# Replacements in a nanobody against a Xanthomonas VbhA domain protein

The target is an antitoxin VbhA domain-containing protein from Xanthomonas.

Target sequence: MGRKATPTEYHLTKPLIGEEERAFRTEMVETTYKVLRANNVRPPKRVKHLSQLYVDGLISDKELSALLNARVSK

Starting nanobody, numbered sequentially along the chain: QVQLQESGGGLVQPGGSLRLSCAASGFTFRAYVLSWVRQAPGEGREWVSSISSNSVYTWYADSVKGRFTIARDNVKNTLYLLMDSLKSDDTAVYYCAKTDSSSENGEYDYWGQGTQVTVSS

Predicted starting complex, target first:
């Protein structure tokens, strides 16, 4: 397959990332949480939700960064 | 051999700015969570900031939030700390440190010799 899913399309049947990338994202997120816990920092629930979407391949690095930096909706 | 070399420290007046750098070698830089940690004389180590391998996650101690910015360049294998609005309480030796994914407790694997930041009164 030569076509990539766009970051703004949430299609559960499209494989956005492979096993190796999923494992990398999982390790990165978990290591980040370990460092935060060691320093008494607790990520908000929103950060945890977005991190799970990212690990599951439902959003890209760019989408995650944009969503983490977005202001709370009014 | 893992090496982390901090630089960019110095003497600065309150309200001033500094940019710290940490040159890294001997490991796959992009694979690690990186942190800045500081230690003032006679005090314990204080976590300052951390950045994820892909820079998407950045976190700051409450004492520096809004004044310090952490960044990394995975091509140059360099970690940065941009410090603005410096205060006398920021006087410390600043270390960069890395955390391996195999760490059970988020402990730092390595850190460098540090760079001295002195905010004069």
């Amino acid at each position: 397959m030569g076509r990539k899913a766009t970051p703004t399309e949430y299609h559960l049947t499209k494989p956005l990332i492979g096993e190796e990338e999923r494992a990398f994202r999982t390790e990165m997120v978990e290591t980040t949480y370990k460092v935060l816990r060691a320093n008494n920092v607790r990520p908000p629930k929103r950060v945890k939700h977005l991190s799970q979407l990212y690990v599951d391949g439902l959003i890209s690095d760019k989408e995650l960064s944009a969503l983490l930096n977005a202001r709370v909706s009014k | 051999q893992v090496q982390l070399q901090e630089s960019g420290g110095g003497l600065v007046q309150p309200g001033g700015s500094l940019r710290l750098s940490c040159a890294a070698s001997g490991f796959t830089f992009r694979a690690y969570v990186l942190s800045w940690v500081r230690q003032a004389p006679g005090e314990g180590r204080e976590w300052v900031s951390s950045i994820s391998s892909n820079s998407v996650y950045t976190w700051y101690a409450d004492s520096v939030k809004g004044r310090f910015t952490i960044a990394r360049d995975n091509v140059k294998n360099t970690l940065y700390l941009l410090m603005d609005s410096l205060k006398s309480d920021d006087t410390a030796v600043y270390y960069c440190a890395k955390t391996d994914s195999s760490s059970e407790n988020g402990e730092y694997d390595y850190w460098g010799q540090g760079t001295q930041v002195t905010v004069s009164s």

All structures and effects on binding are computed, not measured, and reflect how a prediction rates each interface.

## Ser55Gly + Tyr57Phe + Ser101Val

In the binder's CDR2, Tyr57 lies against target Met28, Val29, Thr32, Val47, Leu64 and Leu68 and hydrogen-bonds to Ser51, while binder Ser55 has no stable partner. Ser101 in CDR3 grazes target Glu27, Thr31 and Lys34. The design ranks worse than the start and is dropped. It has no reliably predicted placement, so contacts cannot show which replacement is responsible.

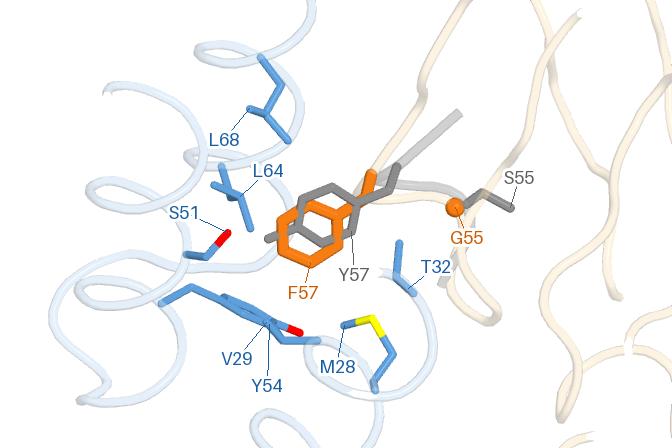
Tyr57Phe and Ser55Gly near target Met28, Ser51 and Leu64, with old side chains in gray, new ones in orange and target residues in blue. Here and below, any dashes link polar atoms that lie close in one sampled model; the text follows the consensus of the predictions, so the two can differ.

## Ser103Asp

Ser103 in CDR3 forms a backbone hydrogen bond with target Lys34. The calculation strongly disfavors aspartate here, and the starting design stays. No dependable complex emerges, leaving the cause unclear, but a nearby lysine is evidently no guarantee that an acidic residue will help.

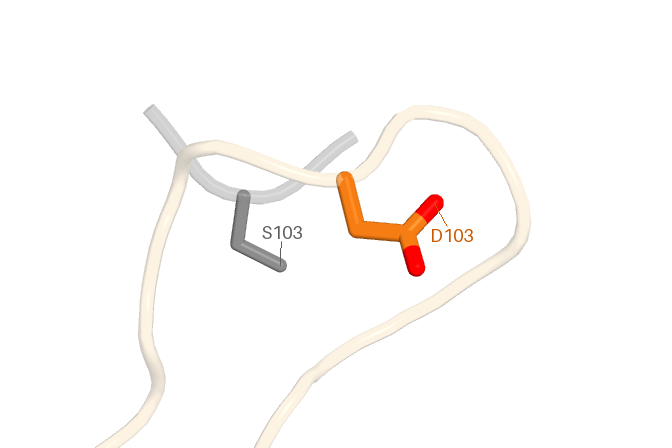
Ser103Asp laid onto the earlier design's pose, with no target residue near enough to draw.

## Val56Leu + Tyr57Phe

Val56 in CDR2 touches target Leu64 and Ser65, and its neighbor Tyr57 sits in the largely nonpolar patch around target Ser51. The modelled interaction gets stronger, and both replacements are carried forward. Leu56 contacts target Tyr54, Asp61 and Leu64. Phe57 gives up the hydrogen bond but still meets target Met28, Val29, Ser51, Leu64 and Leu68. Leucine's longer reach may help and the tyrosine hydroxyl appears dispensable, although neither replacement is isolated.

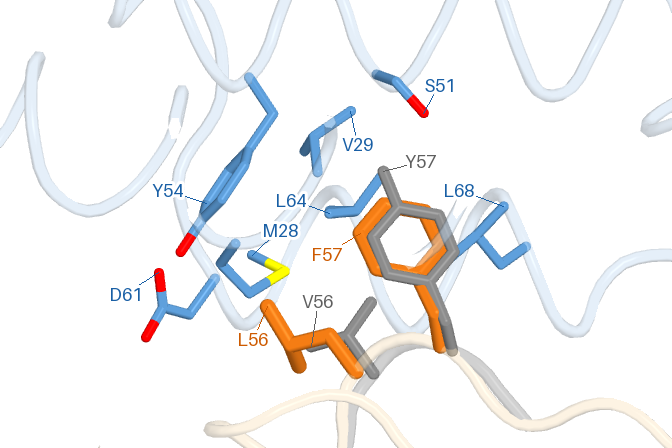
Val56Leu and Tyr57Phe with target Met28, Ser51, Tyr54, Asp61 and Leu64.

## Leu56Ala

Alanine shortens the CDR2 leucine that rests on target Tyr54, Asp61 and Leu64. This design scores far below the best design so far, so Leu56 remains. The binder's position becomes uncertain. A lone methyl group probably cannot cover the surface that valine or leucine reaches.

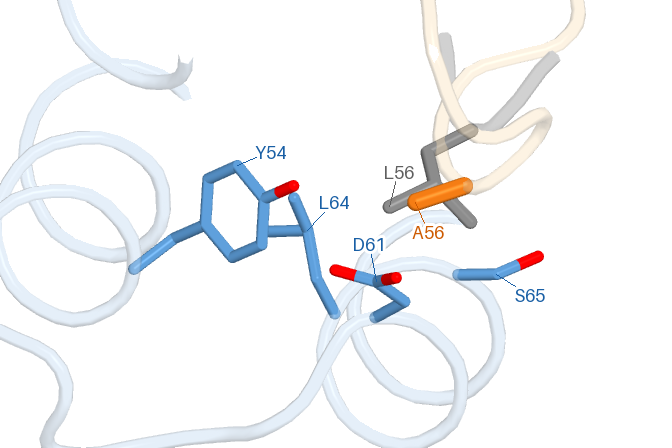
Leu56Ala beside target Tyr54, Asp61, Leu64 and Ser65.

## Trp59Phe

Trp59 in CDR2 spans target Leu36, Pro43, Pro44 and Val47. The predicted effect of the smaller ring is positive, and Phe59 is adopted. It keeps target Leu36 and Val47, leaves the prolines and picks up Thr32. Elsewhere, binder Asn54 gains target Phe24, while binder Thr99 loses target Thr31 and binder Ser101 loses its backbone bond to target Lys34. Phenylalanine may let the binder settle differently while still covering this hydrophobic patch.

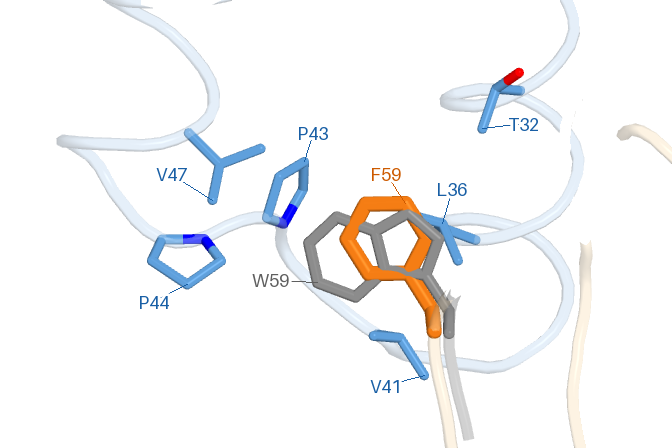
Trp59Phe among target Thr32, Leu36, Pro43, Pro44 and Val47.

## Asn105Asp

Asn105 in CDR3 only brushes target Lys34 and Ala38. The ranking is essentially unchanged, and asparagine is kept. Aspartate makes the same glancing contacts, probably too loosely for its charge to matter.

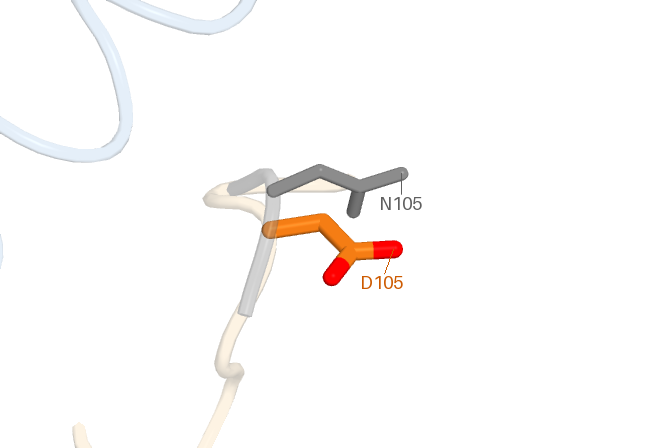
Asn105Asp, with no target residue close enough to be shown.

## Asn54Tyr

The binder's Asn54, in CDR2, touches target Phe24 and Met28 and hydrogen-bonds to target Tyr54. With tyrosine in its place, the modelled interaction gets much weaker, and the design is set aside. The prediction yields no trustworthy arrangement. A plausible reason is that the bulky ring crowds a site suited to a small polar side chain.

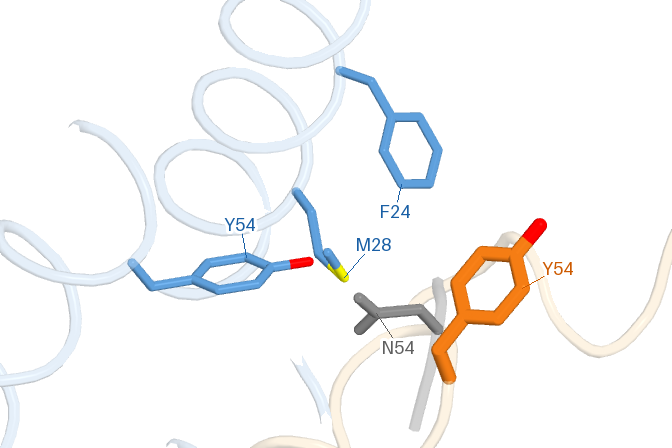
Binder Asn54Tyr with target Phe24, Met28 and Tyr54.

## Asn105Ile + Tyr108His

Within CDR3, Asn105 skims target Lys34 and Ala38, and Tyr108 hydrogen-bonds to target Asn39. The pair is disfavored by the calculation and is not retained. Neither new residue holds a lasting contact. Binder Ser52 gains target Thr32, and binder Asn54 loses target Phe24. With changes spread across both loops, the decline cannot be assigned to the missing hydrogen bond.

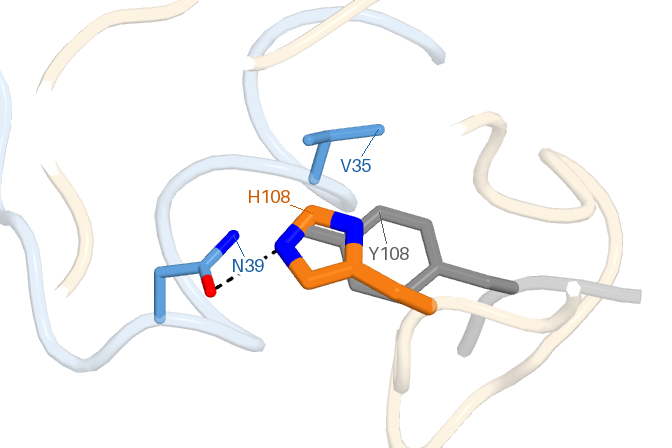
Tyr108His near target Val35 and Asn39.

## Ser52Val

Ser52 in CDR2 lies against target Met28. The valine design scores above the best design so far and takes its place. Val52 still touches Met28, and Ala31 in CDR1 now meets target Phe24, Glu27 and Met28. Binder Asn54 and Phe57 lose target Phe24 and Met28, respectively. The benefit may come from a shift that brings CDR1 against the target helix, since position 52 gains no partner itself.

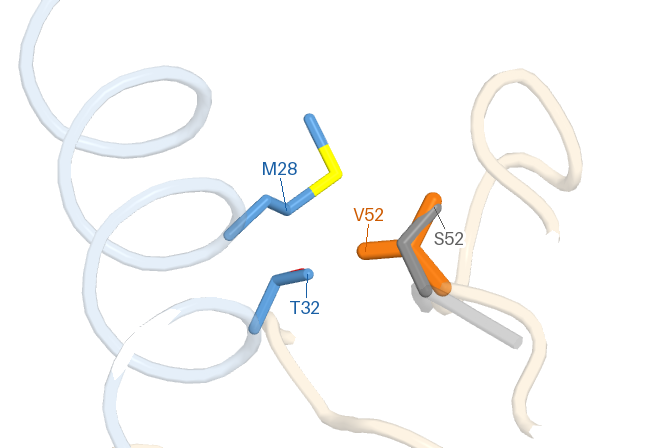
Ser52Val beside target Met28 and Thr32.

## Leu56Val + Phe59Trp

Two CDR2 positions return to their starting residues. Leu56 contacts target Tyr54, Asp61 and Leu64, and Phe59 contacts target Thr32, Leu36 and Val47. The predicted effect is negative, so neither is changed. Val56 keeps the same partners and Trp59 adds target Pro43 and Pro44, while binder Val33 loses target Thr32. Touching more residues need not mean a better fit, and either replacement could account for the loss.

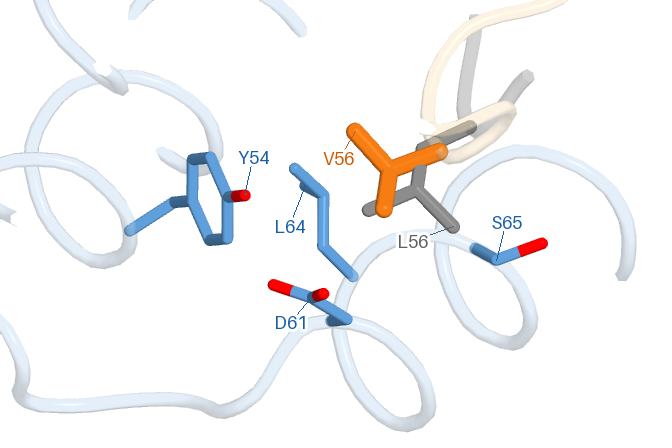
Leu56Val with target Tyr54, Asp61, Leu64 and Ser65.

## Val52Ala + Gly106Gln

Val52 in CDR2 rests on target Met28, while Gly106 in CDR3 lightly touches target Lys34, Val35 and Ala38. This combination ranks far worse and is discarded. It gives no well-defined complex. Thinner packing at position 52 or lost glycine flexibility at 106 could be responsible.

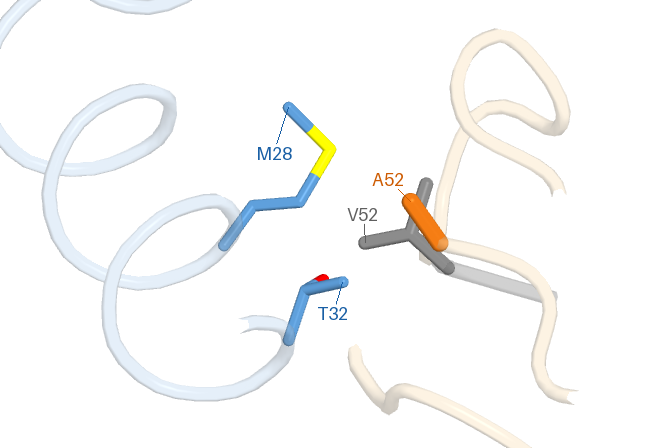
Val52Ala next to target Met28 and Thr32.

## Val33Ile + Val52Thr + Ser101Val

Val33 in CDR1 contacts target Thr31, Thr32 and Val35, Val52 in CDR2 contacts target Met28, and Ser101 in CDR3 contacts target Glu27. The design is heavily disfavored by the calculation, and none of it is kept. The binder cannot be placed with confidence. Extra bulk against the target helix is one possible cause, but the three effects cannot be separated.

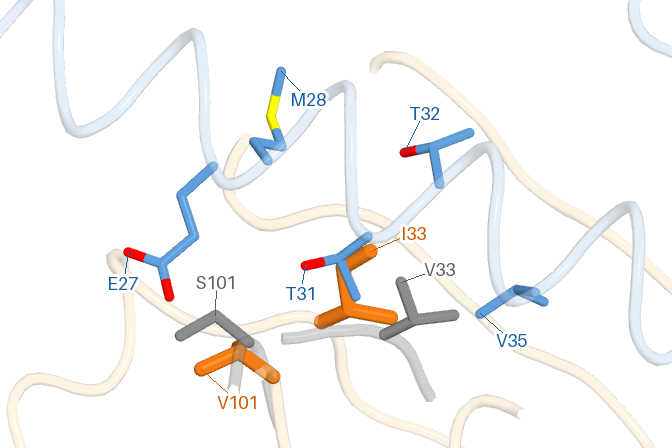
Val33Ile and Ser101Val facing target Glu27, Thr31, Thr32 and Val35.

## Phe57Leu + Phe59Trp + Glu104Gly

In CDR2, Phe57 now touches target Val47, Ser51, Leu64 and Leu68, and Phe59 touches target Thr32, Leu36 and Val47. Glu104 in CDR3 grazes target Lys34. The modelled interaction becomes far weaker, leaving the best design so far in place. Leu57 reaches only target Leu64, which binder Leu56 loses. Trp59 keeps the same partners, and Gly104 has no stable contact. The shrunken footprint suggests that position 57 needs an aromatic ring, though the other replacements may contribute.

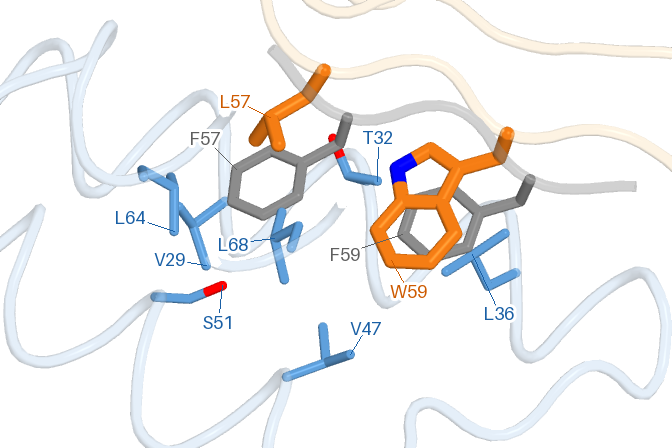
Phe57Leu and Phe59Trp with target Leu36, Val47, Ser51, Leu64 and Leu68.

## Thr58Ile + Phe59Trp + Tyr108Pro

Thr58 in CDR2 has no consistent target contact, while Phe59 lies on target Thr32, Leu36 and Val47. Tyr108 in CDR3 hydrogen-bonds to target Asn39. The calculation favors this design, and all three replacements go forward. Trp59 covers target Leu36, Pro43, Pro44 and Val47, neither Ile58 nor Pro108 steadily engages the target, and binder Val33 loses target Thr32.

These contacts do not explain the gain, particularly as phenylalanine outranks tryptophan in the earlier single replacement. Isoleucine or proline may act indirectly through loop shape. The hydrogen bond to target Asn39 appears unnecessary here.

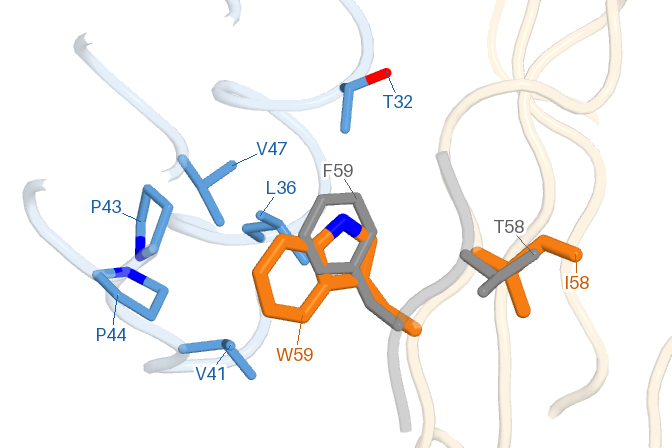
Phe59Trp and Thr58Ile near target Leu36, Pro43, Pro44 and Val47.

## Val52Ser

Val52, against target Met28, reverts to the original CDR2 serine. The design scores about level with the best design so far, and valine stays. Ser52 keeps the Met28 contact, and binder Asn54 and Phe57 regain target Phe24 and Met28, respectively. Binder Trp59 trades target Pro44 for Thr32, and binder Ser101 loses its backbone bond to target Lys34. These shifts may offset each other, and valine's earlier advantage seems to depend on the surrounding sequence.

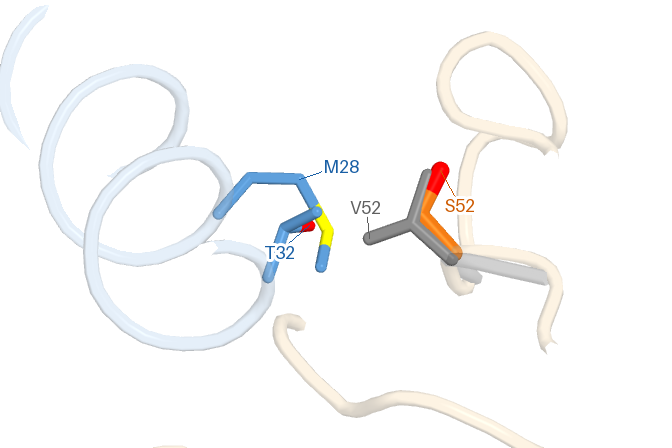
Val52Ser alongside target Met28 and Thr32.

## Val52Leu + Thr99Val

Val52 in CDR2 touches target Met28, and Thr99 in CDR3 touches target Val35. The design scores below the best design so far and is dropped. Both new residues keep those partners, but binder Leu56 loses target Leu64. A longer side chain at 52 might displace CDR2, although removing the Thr99 hydroxyl could also matter.

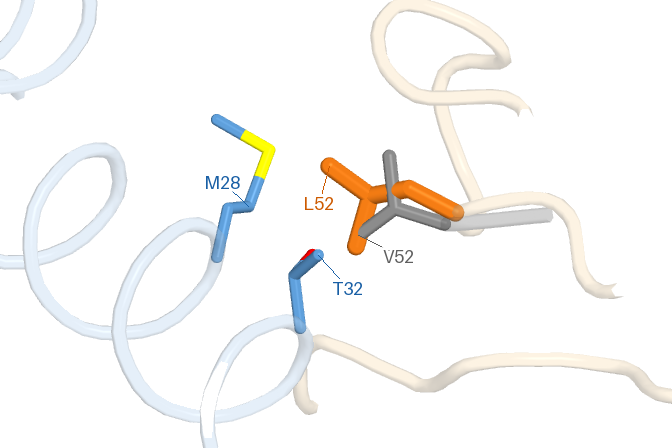
Val52Leu with target Met28 and Thr32.

## Ala31His + Asn54Ile

Ala31 in CDR1 sits against target Phe24, Glu27 and Met28, and Asn54 in CDR2 also touches Met28. The predicted effect is strongly negative, and both original residues remain. His31 keeps target Phe24 and hydrogen-bonds to Glu27, while Ile54 contacts only Phe24. Neither touches Met28, suggesting that the new bond does not compensate for lost close packing around this methionine.

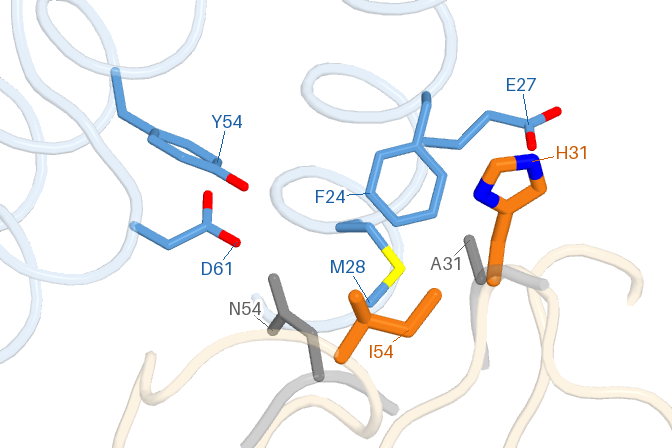
Ala31His and Asn54Ile near target Phe24, Glu27, Met28 and Tyr54.

## Final design and predicted preferences

The best design overall carries Ser52Val + Val56Leu + Tyr57Phe + Thr58Ile + Tyr108Pro, with position 59 back at tryptophan. It ranks far better than the start, and its interface is predicted with confidence.

Final sequence: QVQLQESGGGLVQPGGSLRLSCAASGFTFRAYVLSWVRQAPGEGREWVSSIVSNSLFIWYADSVKGRFTIARDNVKNTLYLLMDSLKSDDTAVYYCAKTDSSSENGEPDYWGQGTQVTVSS

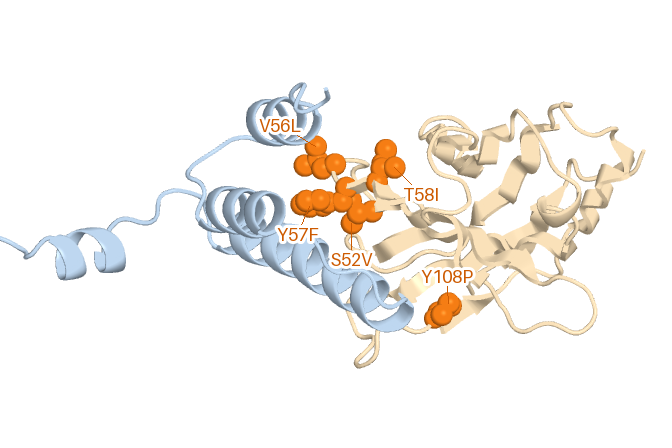
The final complex, with the target in pale blue, the binder in pale orange and side chains that differ from the start as orange spheres.

The predictions favor a binder whose CDR2 covers the target's largely hydrophobic helical surface. Position 56 suits an aliphatic side chain such as leucine, reaching target Tyr54, Asp61 and Leu64. Position 57 appears to need an aromatic ring against target Leu64 and Leu68. Position 59 accepts phenylalanine or tryptophan over target Leu36 and Val47, with the choice possibly depending on the rest of the binder.

Around target Met28, compact binder residues are favored: alanine at 31, valine or serine at 52 and asparagine at 54. Binder Val33 and Thr99 cover target Val35, framework Trp47 meets target Asn39 and Val41, and binder Ser101 and Ser103 make backbone hydrogen bonds with target Lys34.

The predictions argue most clearly against alanine at 56, tyrosine at 54 and aspartate at 103, each strongly disfavored alone. Larger residues at 31, 33 or 52, isoleucine at 54, leucine at 57 and valine at 101 also warrant caution, although that evidence comes only from combined replacements.